Designing a minibinder against a DUF4291 domain-containing protein

The site on this DUF4291 domain-containing protein from Dictyosteliaceae poses a problem of mixed chemistry. Aromatic and aliphatic side chains lie among acidic ones on a largely helical surface, so a binder has to cover the greasy parts while accommodating the charges beside them. All structures and binding outcomes here were computed by a model, not measured.

Target sequence: MSNKNYKRIIKAVYNDETIRVYQAYNKEIAEGAVKNQRFVDPWLTTRTTWIKPSLCWMMYRAGYGYKDKNQERILAIDIKREAFEWILDTYYDNNNENLNDLKAYAKNSLVIQWDPERSIKIGKLENGELRSIQIGIKPNLTQKFNNEWIAEINDITDIVHQIKREIDDGNIEKAISLLPIEKVYTPINVKF

Starting binder sequence: NSSARDDFLFALLMLYFGVKRYIRRRGIKPDKEKIKRIMEILREYLRKGKNEEAIREAKKIVR

This is the structural model for those sequences.
């Protein structure tokens, strides 16, 4: 039935200055990024880089780091709140008739997708009605992301692996206790 | 050069983002003509490297 009312809600770890998003990479890229607190070679500026504030969605995508060696390391990346707000505001601003170059720029720079949110065991929440945001930062902005928007990079793969072990051992309450507390994030300028 | 154009448009969107925060905090709803004029001012001053003046002049449009 096409009449479902999808809930587009951002839940994230955030404070006044930063919001946490996640990415998954191979060992070499992840270790270089943590050491330098910025992505370095062989990380590519020429590809769209995806960020998402839902850890469970990231674990679903990466198979807890066990699915694909190109997604074996899970990074928690704290980015500036102002950058996250700018992204949403830029992508969703439809209010200006004579801003065709800015509309084209936004389309060429950003992509946003809303996919079913995932539980800790990666099943769909609320029968797929709860949606999790994914943001694609296209190549013309990857250097802004890397050089200006990142505040901190942490490798959290060991925690993700521990979560998977607790799930496999049937210790679901313990696994849940290892998740960060993600709170509703209400954008300043944007409604979904 | 598309890199220079992209850098200009990024900076323009950053200035506009700052002006929109001001507008919202004040509870103002500028019409289409004021938005057009705000953007003309932001572009003009940005081309001159006068970013703080750009924001100040844009705010006058919405007072």

The binder had 63 residues and three helices. Helix 1 lay across the target's W86, L102 and Y105, helix 2 reached its E97 and D101, and helix 3 made no steady contact. Each step was built on the best design so far and compared with it.

Step 1 was I61→V, in helix 3, where the isoleucine had no lasting contact with the target. Given this mutation, the binder was predicted to bind about the same. Valine stayed clear of the target too, so losing a methylene there probably mattered little. The starting design was retained.

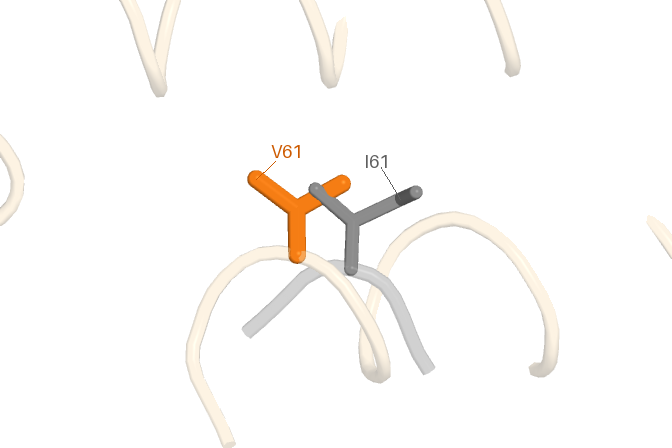
I61→V, with no target residue near enough to draw; close-ups show the old side chain in gray, the new one in orange and target residues in blue. In every panel, a dashed line is a polar contact in that particular model; the text follows the consensus of the predictions, so the two can differ.

Step 2 made L12→E in helix 1, replacing a leucine that rested against the target's L102. In this binder, the mutation sharply reduced predicted binding. The model could no longer place the binder with confidence, leaving no new contacts to read. A carboxylate is costly to strip of water, and a leucine partner likely offered nothing in return. L12 stayed.

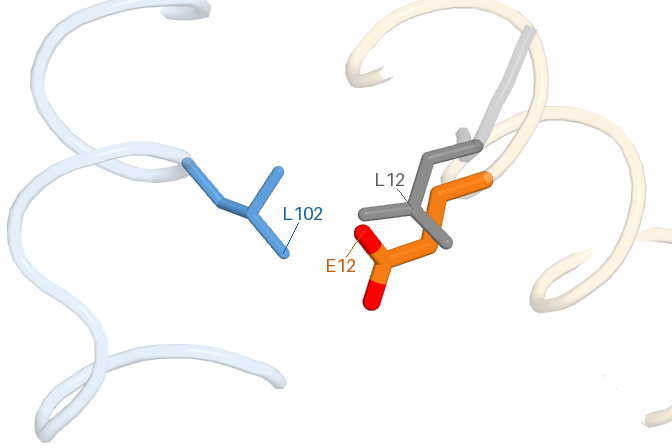
L12→E beside the target's L102.

Step 3 combined M14→E + K36→L + R43→K. M14 had leaned on the target's W86, K36 had grazed its N98, and R43 had formed a salt bridge with its D101. With these made, modelled binding was poorer. E14 still met W86 and hydrogen-bonded to it, and L36 settled against N98, but K43 found no steady partner. The lost salt bridge or the new charge beside tryptophan could have been responsible, though neither was tested alone. The set was dropped.

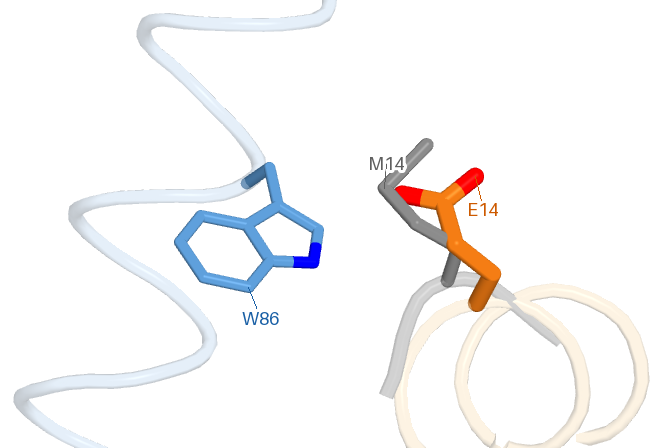
M14→E next to the target's W86.

Step 4 tried L9→Y + M14→F + K20→R, all in helix 1. L9 had sat against the target's L102 and Y105, M14 against W86, and K20 had paired with its D89 and D93. The set left predicted binding essentially unchanged. Y9 kept both neighbours and added a hydrogen bond to D101, F14 shifted to E82, and R20 kept D93 while trading D89 for contact with N95. The binder's D6 gained hydrogen bonds to the target's Y105 and N140, but its L13 lost Y105 and its F17 lost W86. Gains and losses may have cancelled, and nothing was carried forward.

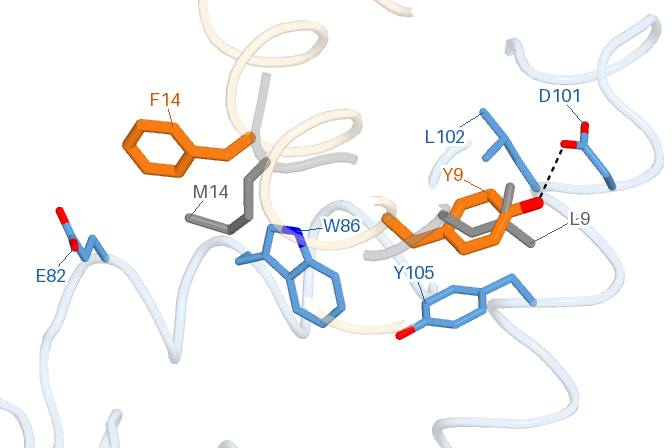
L9→Y + M14→F with the target's E82, W86, D101, L102 and Y105.

Step 5 was K32→R in helix 2, where the lysine formed a salt bridge with the target's E97. When it was applied, computed binding stayed flat. Arginine made the same bridge, suggesting that either positive side chain could serve this loop glutamate. The lysine was kept.

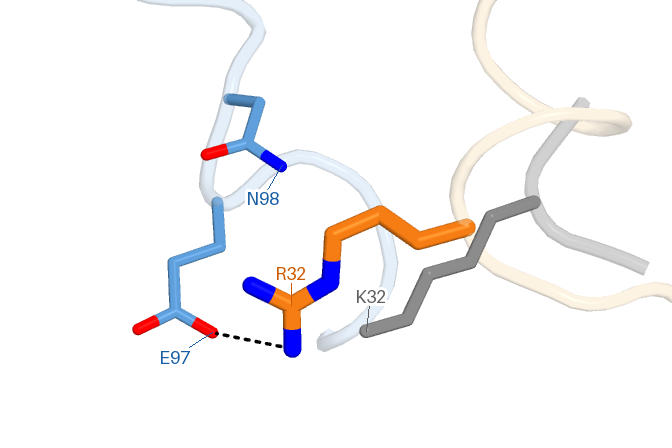
K32→R near the target's E97 and N98.

Step 6 made L9→I, returning to the leucine that touched the target's L102 and Y105. With isoleucine there, the binder was expected to bind worse. I9 held on to Y105 but lost L102. Isoleucine branches closer to the backbone than leucine does, and that shape probably could not reach both partners. It was not adopted.

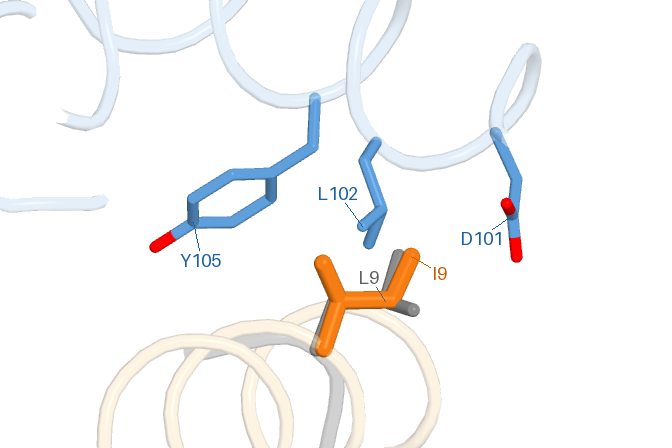
L9→I with the target's D101, L102 and Y105.

Step 7 combined F10→I + K20→R + K32→R. F10 had nestled among the target's W86, L141 and K144, while the two lysines paired with acidic target residues. In this binder, the combination greatly reduced predicted binding, and no reliable bound arrangement emerged. K32→R had been neutral alone and K20→R had been part of a neutral set, so suspicion fell on F10→I, although it was not isolated. A short, branched side chain would fill a ring's space poorly. All three were discarded.

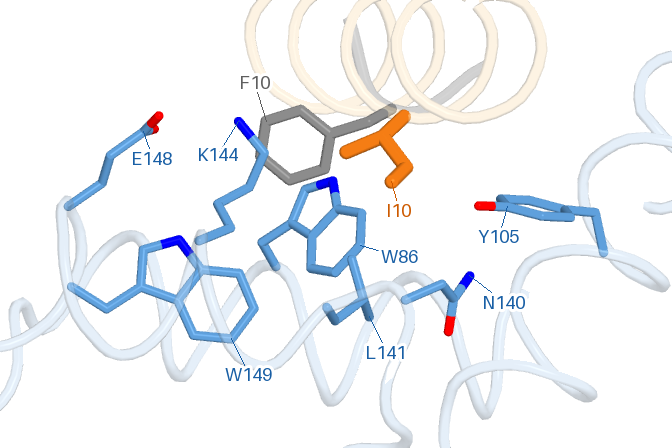
F10→I among the target's W86, L141, K144 and neighbouring residues.

Step 8 was A4→P, near the start of helix 1, where alanine made no steady target contact. Once it was made, predicted binding was better. Proline did not engage the target either, but the binder's N1 now hydrogen-bonded to the target's T45, including its backbone, and the binder's L13 reached the target's T90. Proline is often comfortable in a helix's first turn, and it may have steadied the N-terminus in a useful position. This became the best design so far.

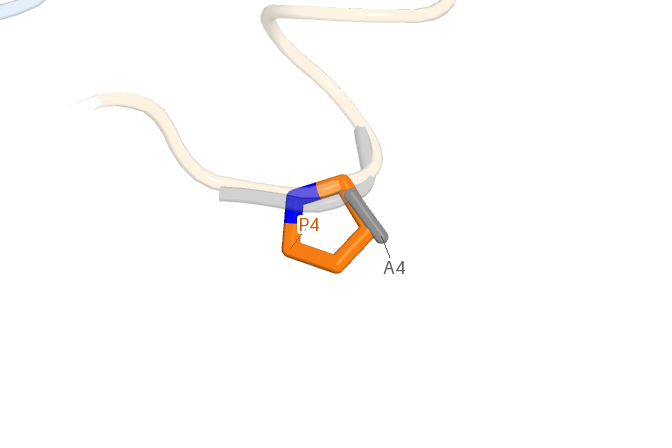
A4→P, with no target residue close enough to be shown.

Step 9 repeated I61→V on the proline-containing design, with I61 still away from the target. The mutation left modelled binding about where it was. V61 again found no partner, consistent with a position outside the interface, and isoleucine remained.

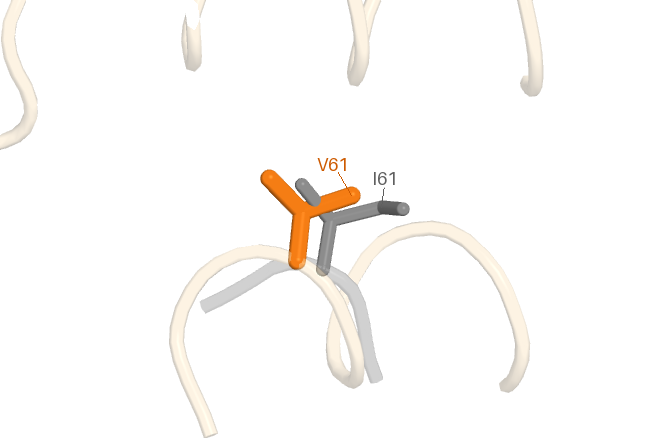
I61→V, again with no target residue within drawing range.

Step 10 made D6→Y, replacing a helix 1 aspartate that lay against the target's Y105. With it applied, predicted binding went down. Y6 touched Y105 and N140 and hydrogen-bonded to the target's N108, while the binder's N1 lost a hydrogen bond to T45. The bulky ring may have disturbed the N-terminus, or the helix may have missed an acidic residue near its positive end. The added contacts did not translate into a gain, and D6 stayed.

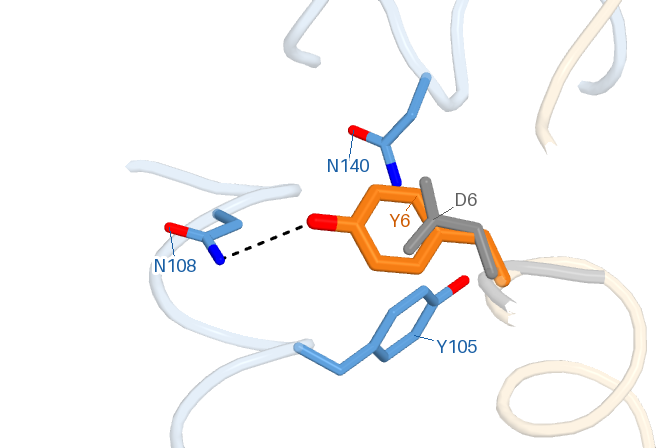
D6→Y near the target's Y105, N108 and N140.

Step 11 was L9→E. In the best design so far, this leucine touched the target's D101 as well as L102 and Y105. Given glutamate, the binder was predicted to bind far worse. E9 still reached L102 and Y105, but its negative charge sat close to D101, and the binder's L13 lost the target's T90. Repulsion between the carboxylates was the likely cause, especially since uncharged tyrosine had been accommodated here. The mutation was rejected.

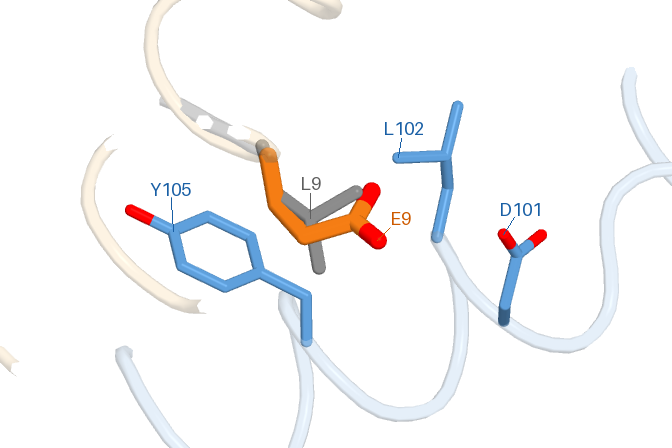
L9→E beside the target's D101, L102 and Y105.

Step 12 made F10→Y, adding a hydroxyl to the ring that sat among the target's W86, L141 and K144. In this binder, that boosted predicted binding. Y10 kept those contacts and added hydrogen bonds to the target's E148 and W149. Elsewhere, the binder's F17 picked up E85 and its K20 paired with D89, while contacts with the target's T90 and a hydrogen bond from the binder's R24 to N189 disappeared. Tyrosine probably suited a pocket with greasy walls and polar groups within reach of the ring's tip. It joined P4 in the best design so far.

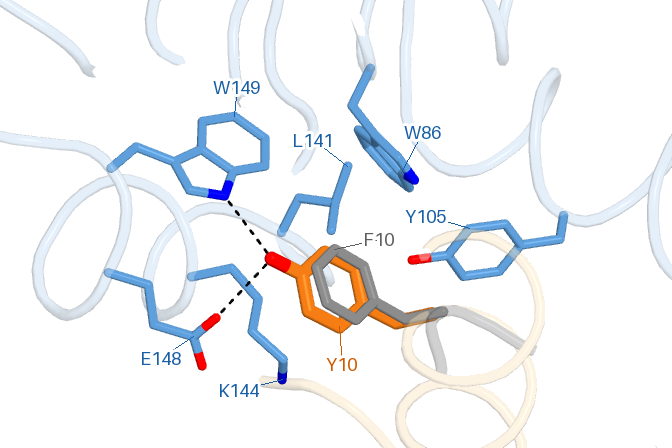
F10→Y surrounded by the target's W86, L141, K144, E148 and W149.

Step 13 combined Y10→M + K32→L + I35→K. Y10 held the pocket just described, while K32 and I35, in helix 2, only brushed the target's E97 and N95 respectively. With these made, computed binding was much poorer. M10 touched W86, K144 and W149 but lost L141 and the hydrogen bonds, and neither L32 nor K35 engaged the target. Removing the ring was a plausible cause, echoing step 7, though the new lysine could also have unsettled the binder's fold. None was kept.

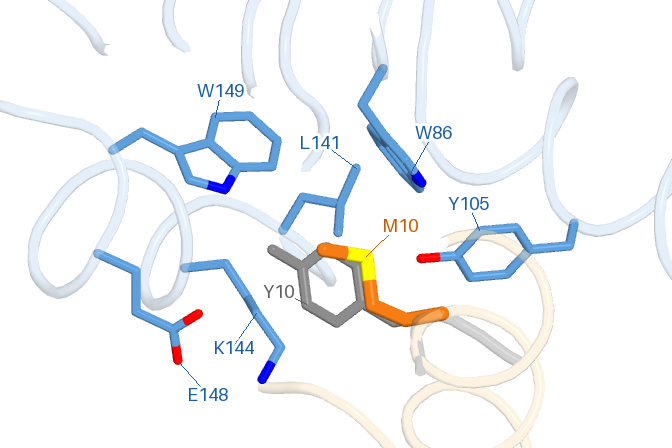
Y10→M with the target's W86, L141, K144, E148 and W149.

Step 14 was F17→V in helix 1, where the ring spread across the target's E82, E85, W86 and D89. The mutation weakened predicted binding. Valine reached only W86 and D89, and a new contact between the binder's R21 and the target's I188 apparently did not compensate. This stretch of target helix seemed to need a broad side chain to cover it, so F17 remained.

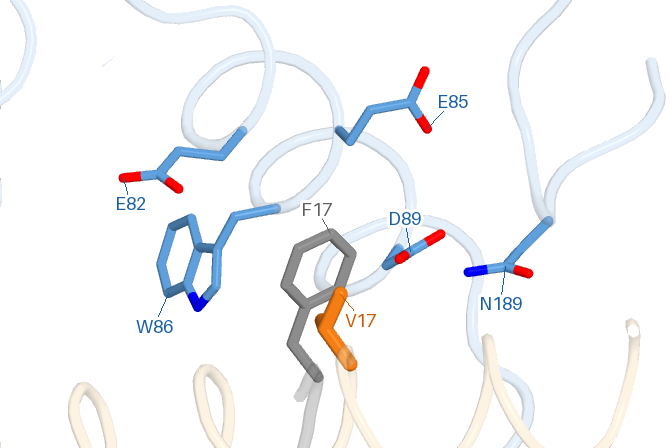
F17→V facing the target's E82, E85, W86 and D89.

Step 15 tried L9→N + G18→R + I23→A in helix 1. L9 lay against the target's L102 and Y105, while G18 and I23 had no steady partners. When these were applied, predicted binding went up. N9 preserved both contacts without bringing a charge near D101, R18 formed a salt bridge with the target's E82, and A23 stayed out of contact. The binder's D6, Y10 and M14 gained contacts with the target's N140, W149 and E82 respectively, while its M39 lost L102. The new bridge, together with replacing a helix-weakening glycine, was an appealing explanation, but no single mutation could be credited. All three were carried forward.

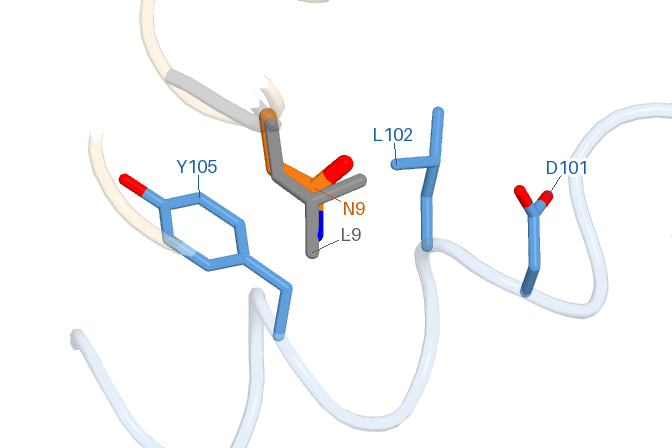
L9→N alongside the target's D101, L102 and Y105.

Step 16 combined S2→M + R24→K + I28→L. S2, in the N-terminal tail, touched the target's N140, R24 lay against its I188 and hydrogen-bonded to that backbone, and the loop residue I28 had no partner. Given these, the binder was expected to bind worse. M2 reached N140 and K144, K24 preserved the I188 interactions, L28 stayed clear, and the binder's R5 paired with the target's D101. However, the binder's N1 lost its contact with T46 and a hydrogen bond to T45, and its D6 lost N140. Methionine may have pulled the tail out of place. The set was dropped.

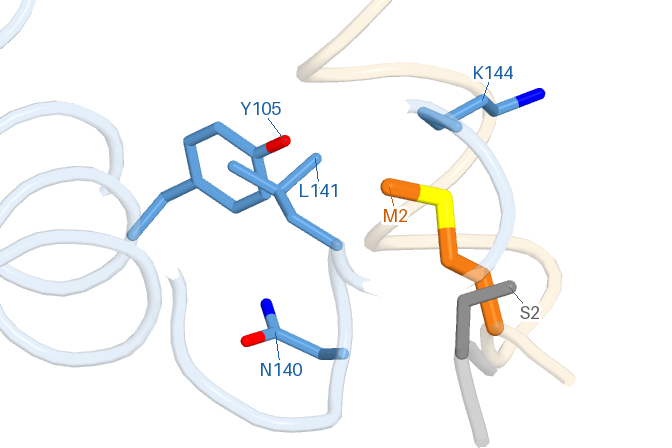
S2→M near the target's Y105, N140, L141 and K144.

Step 17 made S2→M + D7→E + R24→K. S2 and R24 had the same partners as before, and D7 formed a salt bridge with the target's K144. In this binder, the set reduced modelled binding. M2 again reached N140 and K144, and E7 kept the bridge, but K24 only skimmed I188 and N189, and the binder's N1 lost its hold on the target's T45 and T46. A displaced tail was again plausible, but S2→M and R24→K had appeared together both times, so their effects could not be separated. These were not kept either.

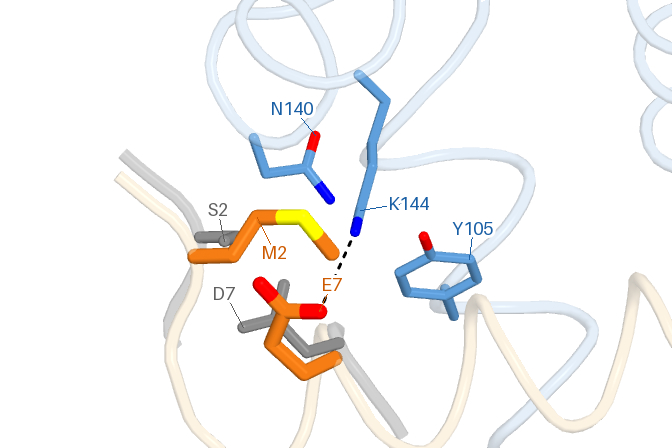
S2→M + D7→E with the target's Y105, N140 and K144.

The best design overall came from step 15 and carried A4→P + L9→N + F10→Y + G18→R + I23→A. It was predicted to bind far better than the starting design, with a confidently modelled interface.

Final binder sequence: NSSPRDDFNYALLMLYFRVKRYARRRGIKPDKEKIKRIMEILREYLRKGKNEEAIREAKKIVR

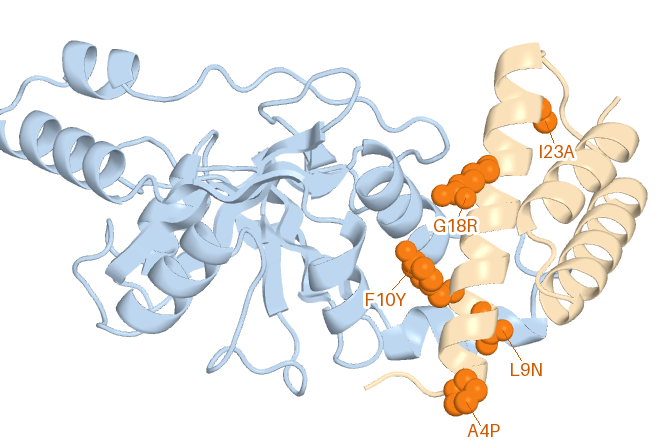
The whole final complex, with the target in pale blue, the binder in pale orange and side chains that differ from the start as orange spheres.

For this target, the predictions favored an interface carried by binder helix 1. Position 10 did best with tyrosine, its ring against the target's W86, L141 and K144 and hydrogen bonds reaching E148 and W149. Position 17 favored a broad ring over valine, and position 12 favored leucine over glutamate against the target's L102. The binder's L13 and M14 completed the cover over the target's W86, though L13 was never varied. Position 9 accommodated uncharged side chains that reached both L102 and Y105 on the target.

Around that core, the best model placed positive binder residues opposite target acids: R18 and R21 at E82, K20 at D89, K32 at E97 and R43 at D101. The binder's D7 paired with the target's K144, and its R24 held the target's I188. At the N-terminus, the predictions favored proline at 4 and aspartate at 6, with the binder's N1 resting on the target's T45. They argued against glutamate at 9 or 12, isoleucine at 9, tyrosine at 6 and valine at 17, and, less directly, against removing the ring at 10 or pairing methionine at 2 with lysine at 24.